# A nanobody against a halobacterial output domain

The target, a halobacterial output domain-containing protein from Haloferacales: MKTTQSPGTHSVNAHSENTQVYCFEHEPDAEQTLTVSIARAIAAVTGTEPGSLRPRLYDVLDTEALEQLIRRSREAGSQVKVSFEIADLFITINGNSRILIQMPSTS

The starting nanobody: QVQLQESGGGLVQAGGSLRLSCVASGRTIENDAMVWFRQAPGKERKFVAAINDRSTMYAESVKGRFTISRDNAKNTVHLQMNSLKPEDTAVYYCHSYDKSTRRYYWGKGTQVTVSS

Modelled complex:
Amino acid sequence: MKTTQSPGTHSVNAHSENTQVYCFEHEPDAEQTLTVSIARAIAAVTGTEPGSLRPRLYDVLDTEALEQLIRRSREAGSQVKVSFEIADLFITINGNSRILIQMPSTS
Amino acid sequence: QVQLQESGGGLVQAGGSLRLSCVASGRTIENDAMVWFRQAPGKERKFVAAINDRSTMYAESVKGRFTISRDNAKNTVHLQMNSLKPEDTAVYYCHSYDKSTRRYYWGKGTQVTVSS
């Protein structure tokens, strides 16, 4: 009779395929900046006011540098992506008008 | 068990209206951030509208045509959709965030089809 397992071996289950990425669009020529659009998107999903968000976006990254990087990427037609975490959310910004938020799922 | 259930979807001609509802059970959603997203086939879920205690927010593509509202007595959030266009065709999902537990909840979605 064969014994089946070594001590300490883990089974790796398939990862959840239901992780959702939510897209907020920012118009490049909008009156509000990309930074404001990101703050408003986070506030919408967390139920906070943009000015009351803690940590603030500028506490986590250099927002002026982000604005410049994305603008230059758009002008150059390059595919720059910037990703960061804030308020337990994973945020991705690409070189056009898309703000992608990955939210934790519940069971 | 917390559940969100969307309803009110269907087939409608362009220029028509639909009213979506999201009814919560298992908890009171009056203090939650409530968000509608929509997903067309093969696309990401895109933000449509949000409501919290203080304000509403709309995607530019729906501003002036859609209105989000909350009925706390019925534990329900609504999305009134007017002047519907074929590009509004999608599955519409309701999303809830409970600030006190930092948990997110999603509904199963309701189909909206706008014919030309």

The site spanned a target helix running through R40 to T46, the loop after it around G47 and E49, and strands bearing Y22, F24 and M103. The nanobody's framework lay along the Y22 strand, with its F47 forming a backbone hydrogen bond to target C23 and its E44 and K46 forming salt bridges to target R98 and E25. CDR2 faced the helix, while CDR3 reached across target M103 and P104.

All structures and binding outcomes described here were computed, not measured. Residues are numbered sequentially along each chain, without an antibody numbering scheme. Each step mutated the current lead, meaning the best design up to that point, and was compared with it.

## The end of the helix and the edge of CDR3

The first step was A33N in CDR1, where alanine had only grazed target A44 through G47. The predicted change in binding was negligible, and the starting design remained the lead. The asparagine hydrogen-bonded to the backbone of target A44 and V45 and rested against T46 and G47, but binder K99 lost its bond to the G47 backbone. An amide suits the exposed carbonyls at the end of a helix, though here one polar contact may simply have replaced another.

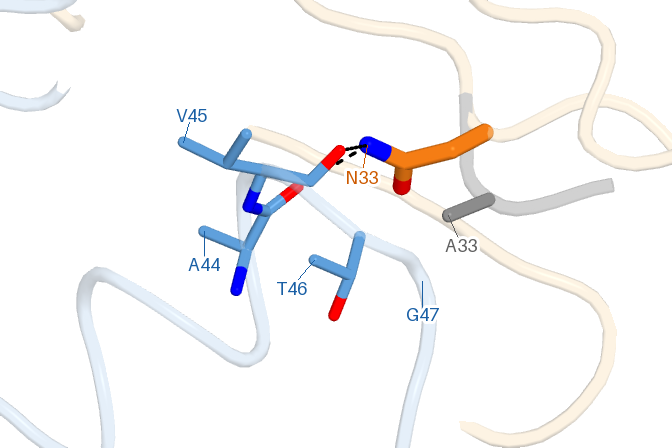
A33N is shown near target A44, V45, T46 and G47, with the old side chain in gray, the new one in orange and target residues in blue. These views use one predicted model apiece and draw its polar contacts as dashes; the text follows the consensus of the predictions, so the two can differ.

Next came S55N, at a CDR2 serine that lightly brushed target E49. Versus the current lead, this variant was probably the weaker binder. It had no reliable modelled pose, so its contacts could not explain the loss.

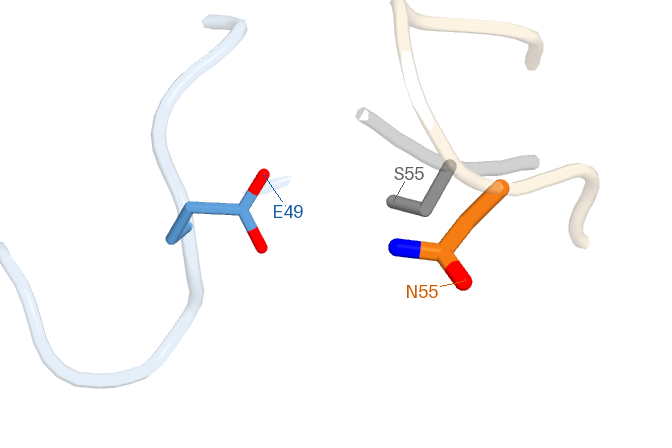
S55N is shown near target E49.

The following step paired A33N with Y104P in CDR3. The alanine had skimmed the end of the helix, and the tyrosine had lain against target M103 and P104. The pair was predicted to be an improvement and became the current lead. The pose shifted: the proline settled against target Q20 and S105, N33 bonded to the A44 backbone, and binder F47 and M57 both gained contact with A44. Since A33N alone had made no difference, the gain probably required the proline, whose compact, rigid ring may have let the nanobody reseat. Whether it also needed N33 was untested.

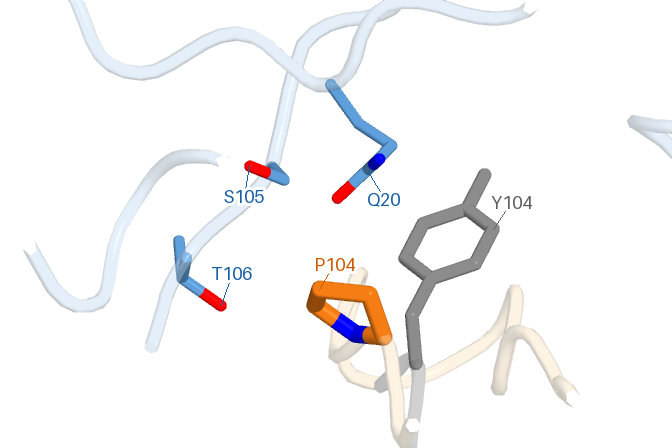
Y104P is shown with target Q20, S105 and T106, the old binder laid onto the new pose.

## The helix face and the M103 patch

N52R and M57V were then made together in CDR2. N52 had been in marginal contact with target G47, T48 and E49, while M57 had covered R40, A43 and A44. With both installed, the nanobody was predicted to be a far inferior binder. No trustworthy pose emerged. A long arginine could have crowded the loop, or a short, branched valine could have fallen short of the helix, but the two effects could not be separated.

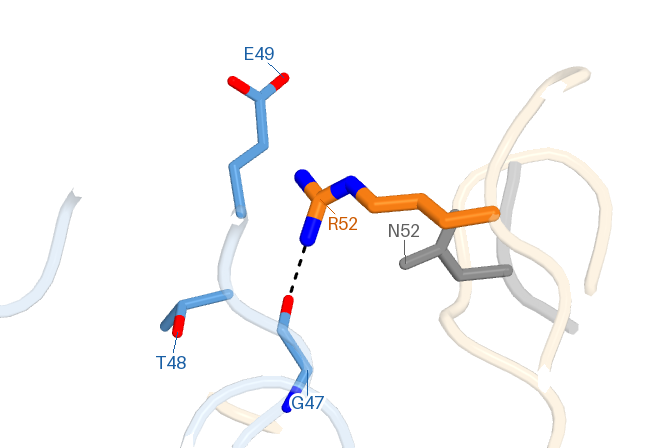
N52R is shown beside target G47, T48 and E49.

Another step combined D32Y, at a CDR1 position with no consistent target contact, with M57Q at the methionine on the helix face. Predicted affinity held, and the lead was unchanged. The tyrosine found no steady partner, the glutamine only skimmed target R40, A43 and A44, and binder R102 lost a backbone hydrogen bond to target T106. A neutral side chain of similar length thus seemed tolerable at 57, even with looser packing.

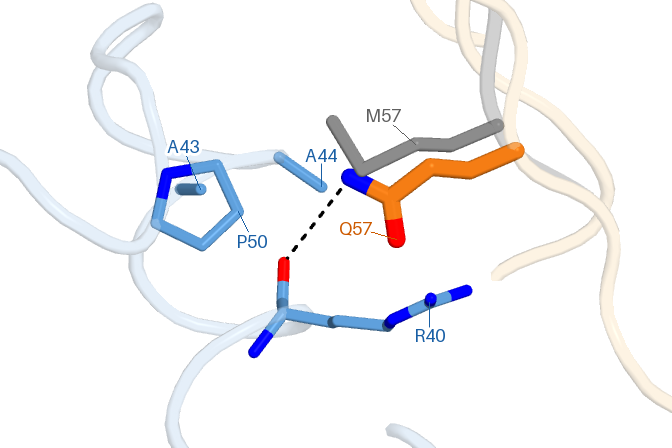
M57Q is shown against target R40, A43, A44 and P50.

Y97F removed the hydroxyl from a CDR3 tyrosine that had packed against target M103 and hydrogen-bonded to the backbone of target P104. The computed change in binding was an increase, and the mutation was carried forward. Phenylalanine kept the M103 contact without the hydrogen bond. A partly buried hydroxyl must repay the cost of leaving water, and this one may not have done so beside a nonpolar methionine.

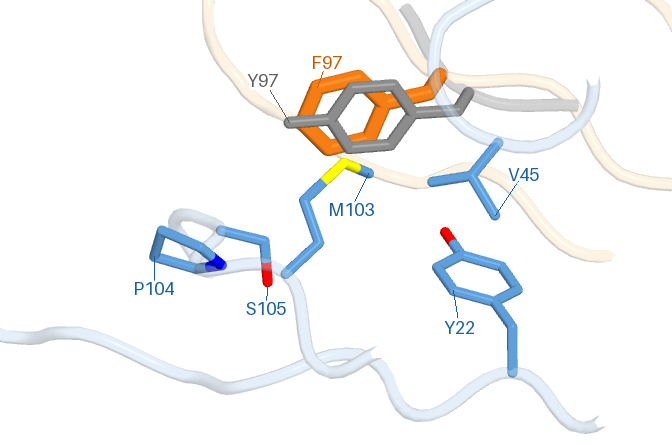
Y97F is shown among target Y22, V45, M103, P104 and S105.

M57K put lysine in place of the methionine lying across target R40, A43 and A44. Against the current lead, this variant was probably a much weaker binder. It could not be placed on the target with confidence. Lysine resembles methionine and glutamine in reach, so charge was the likely problem: R40 would repel it, and two alanines would offer it no polar partner.

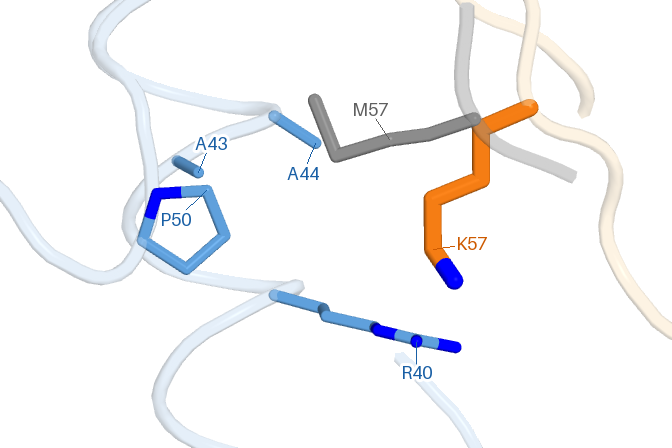
M57K is shown with target R40, A43, A44 and P50.

N33W and F97W introduced two tryptophans. N33 had bonded to the backbone of target A44 and touched G47, and F97 had rested on M103. The combination was predicted to be a major setback. W33 lay against target A44 and G47 and bonded to the T48 backbone, while W97 spread over T46, M103 and S105. However, binder F47 and M57 lost helix contacts, R102 lost a bond to target T106, and binder D53 came near the like-charged target E49. The added bulk probably disturbed the surrounding fit, although neither ring could be blamed individually.

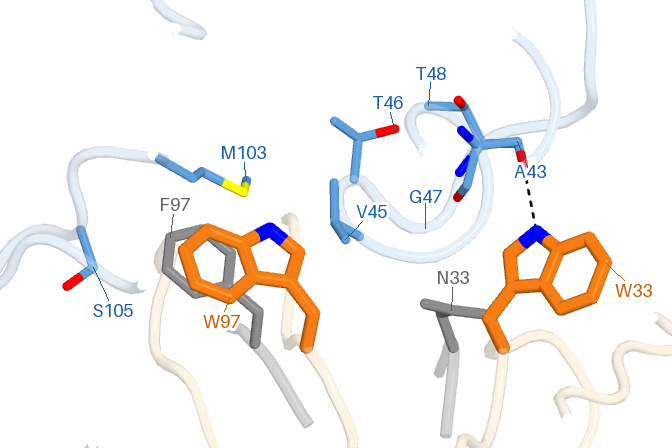
F97W and N33W are shown with target A43, V45, T46, G47, T48, M103 and S105.

R54G and Y58H followed in CDR2. The arginine had leaned on target E49, whereas the tyrosine had no persistent contact. With these mutations in place, the nanobody was expected to be an inferior binder. Neither new residue engaged the target, and binder M57 lost touch with A43, though N52 gained contact with G47. Removing a positive side chain from beside a glutamate was a plausible cause, but this step did not isolate it.

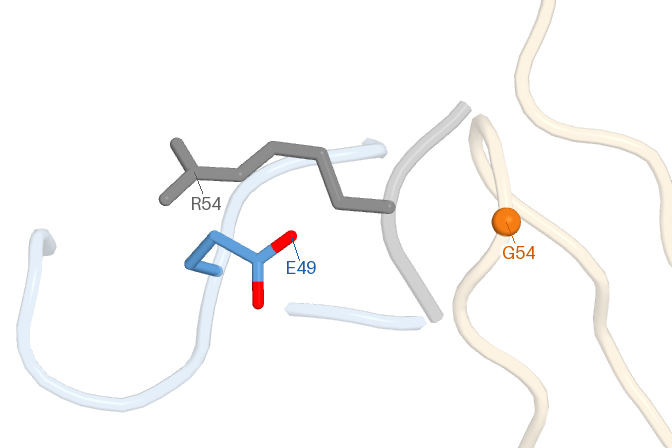
R54G is shown beside target E49.

## The target's C-terminal tail

T101A shortened a CDR3 threonine whose backbone had hydrogen-bonded to target T106. As a result, predicted affinity decreased. Alanine kept that bond, so the contacts did not account for the decline.

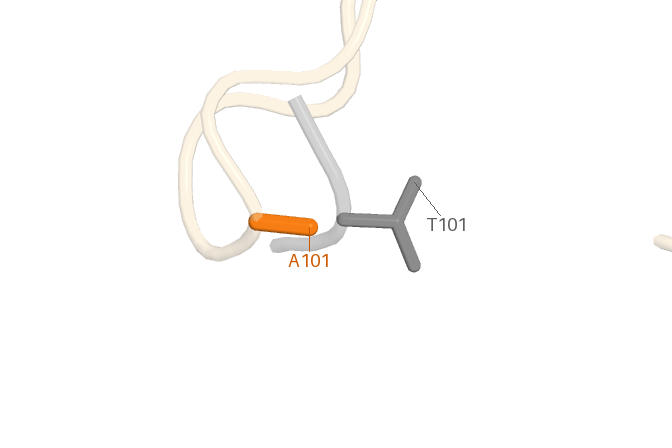
T101A is shown with no target residue close enough to be drawn.

T101V replaced the same threonine, still bonded to target T106 in the lead, with a nonpolar residue of similar shape. The computed change in binding was again a decrease. Valine had no stable target contact. Elsewhere, binder F37 and F97 gained packing on target F24 and T46, while binder D53 approached the negative E49. Both alanine and valine lack threonine's hydroxyl, which may have helped to shape CDR3 or keep it solvated.

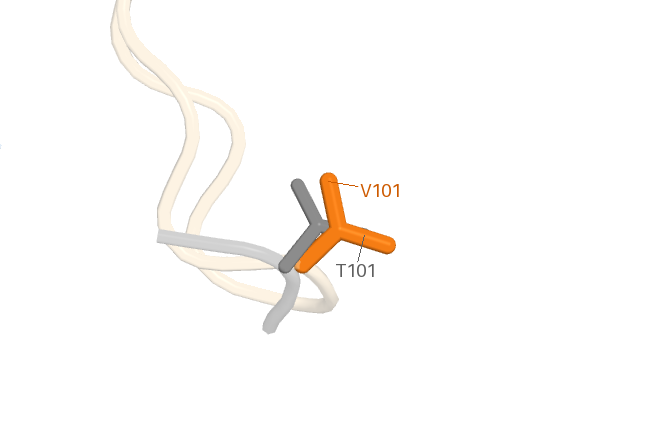
T101V is shown with the old binder laid onto the new pose and no target residue close enough to be drawn.

R102K altered the neighboring arginine, whose backbone had also been hydrogen-bonded to target T106. Compared with the current lead, this variant was probably a far weaker binder. The pose moved, lysine made no steady contact, binder T101 lost its bond to T106, and binder P104 left target S105. Positive charge alone was apparently insufficient. Because the lost bonds involved the backbone, the arginine side chain may have acted indirectly, by holding the loop in position.

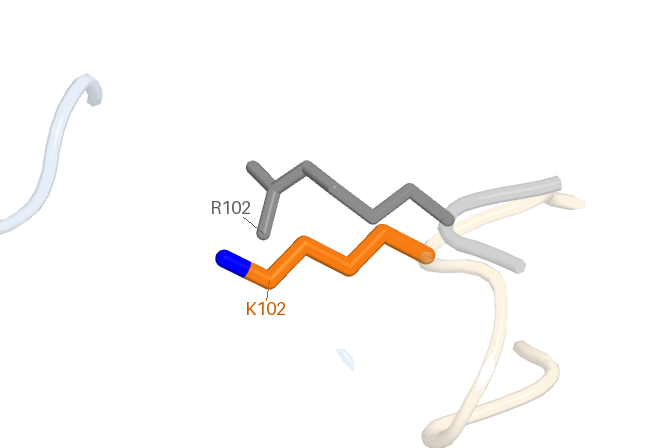
R102K is shown with the old binder laid onto the new pose and no target residue near enough to appear.

## From the nonpolar patches to the E49 loop

M57F and F97L changed the residue covering target R40, A43 and A44 together with the one covering M103. The pair was predicted to be a wash and was not retained. F57 lay on target A43, A44 and P50, and L97 kept the M103 contact. Small gains near target G47 came with losses at Y22 and T106. Both positions seemed to accept another nonpolar side chain, although opposing effects could have cancelled.

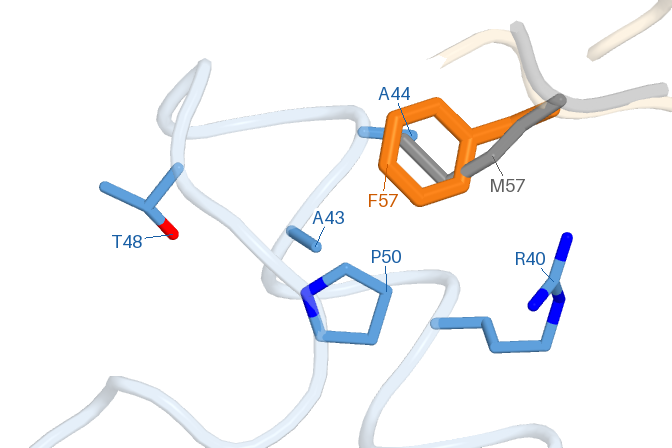
M57F is shown with target R40, A43, A44, T48 and P50.

A50G and F97Y trimmed a CDR2 alanine that just reached target A44 and restored the hydroxyl to the ring on M103. With both installed, the nanobody was predicted to be a markedly inferior binder. Its pose was too uncertain to interpret. The tyrosine reversed an earlier gain, and glycine may have added to the cost by loosening CDR2.

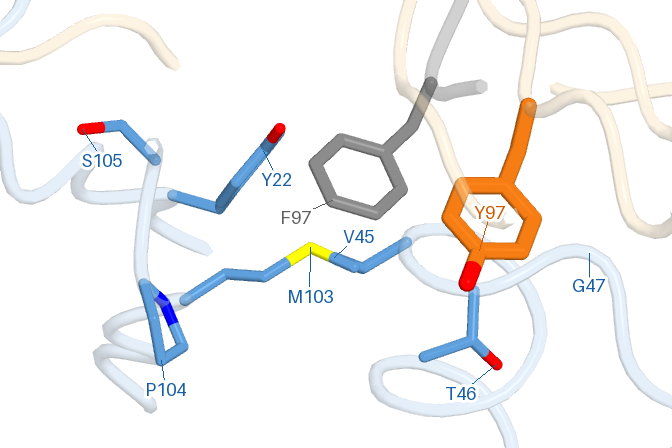
F97Y is shown among target Y22, V45, T46, G47, M103, P104 and S105.

S55R lengthened the serine that sat at the fringe of target E49. Predicted affinity increased, and this variant became the current lead. The arginine formed a salt bridge with E49 and packed along E49 and P50, while binder R54 gave up its packing on that glutamate. Reach and positive charge probably both mattered, since the shorter, neutral asparagine had fared poorly here.

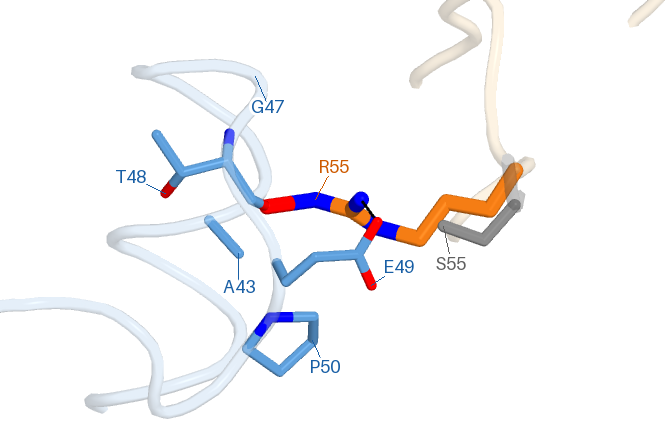
S55R is shown with target A43, G47, T48, E49 and P50.

## The tail and the loop at either side of the site

R102N placed a small amide at the CDR3 position whose backbone had bonded to target T106. The predicted change in binding was a large decrease. No dependable pose was obtained. Together with the lysine result, this suggested a need for arginine itself, for reasons the contacts left unclear.

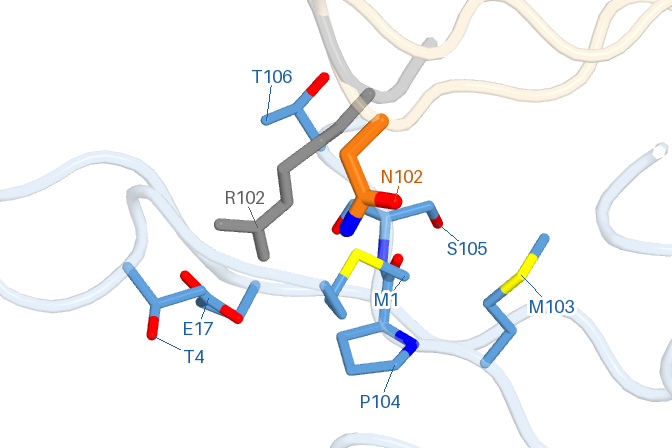
R102N is shown with target M1, T4, E17, M103, P104, S105 and T106, the variant laid onto the earlier design's pose.

R103K made a conservative exchange at a CDR3 arginine that scarcely met target T106. Versus the current lead, the variant was probably an equally good binder, and the arginine stayed. Lysine only brushed target T106 and S107, consistent with a peripheral position.

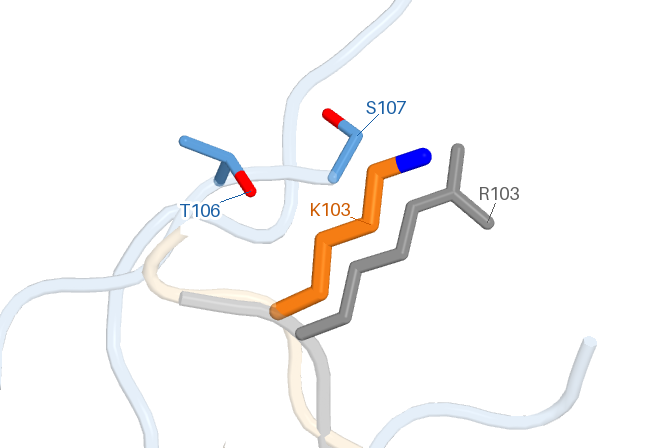
R103K is shown near target T106 and S107.

R54G was then made alone, removing an arginine that by now formed a salt bridge with target E49. It was predicted to be a setback. Glycine made no lasting contact, and binder R55 lost its packing on target P50; new contacts from binder N52 and E60 did not compensate. R54 therefore seemed useful even with R55 beside it, through its charge and perhaps by keeping CDR2 less flexible than glycine would.

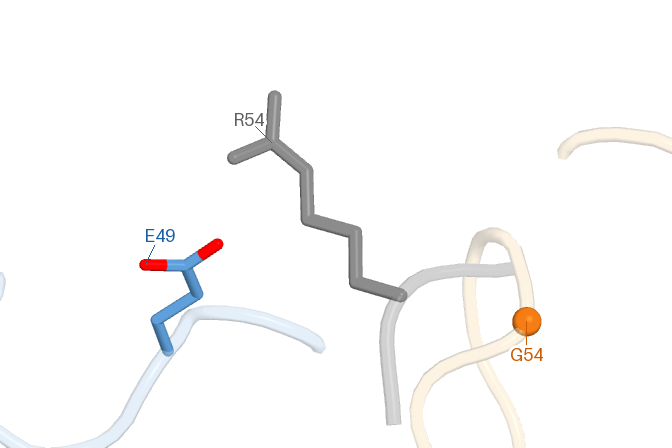
R54G, as a single mutation, is shown beside target E49.

## What the target favors

The best design carried A33N, S55R, Y97F and Y104P. It was predicted to bind far better than the starting nanobody, and its interface was modelled with confidence.

Its sequence: QVQLQESGGGLVQAGGSLRLSCVASGRTIENDNMVWFRQAPGKERKFVAAINDRRTMYAESVKGRFTISRDNAKNTVHLQMNSLKPEDTAVYYCHSFDKSTRRPYWGKGTQVTVSS

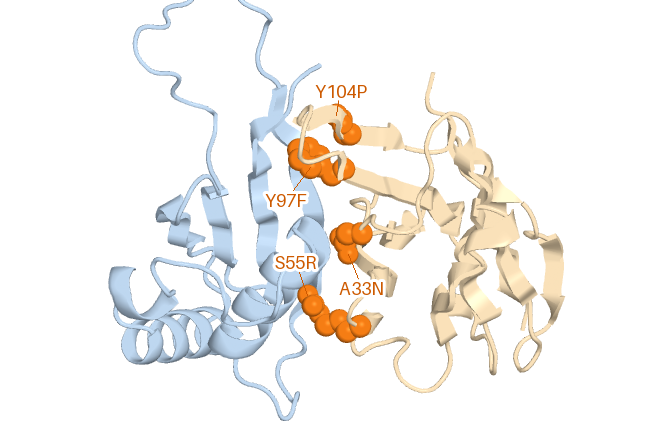
The whole final complex is shown with the target in pale blue, the binder in pale orange and the side chains that differ from the start as orange spheres.

The predictions favor arginines at binder positions 54 and 55 facing target E49, and an uncharged residue such as methionine at 57 over the helix face. At 97 they favor a moderately sized nonpolar side chain on target M103, with phenylalanine the best supported. They favor proline at 104, tested alongside an asparagine at 33 that bonded to the helix backbone, and they favor keeping T101 and R102 beside the target's tail. Binder F37, E44, K46, F47 and W106 supplied the framework's modelled packing, salt bridges and hydrogen bonds around the Y22 strand, but were never varied.

The predictions argue against lysine near target R40, a hydroxyl on the ring at 97, paired tryptophans at 33 and 97, glycine at 54 and asparagine at 55. They also warn against replacing R102, even with a residue as similar as lysine.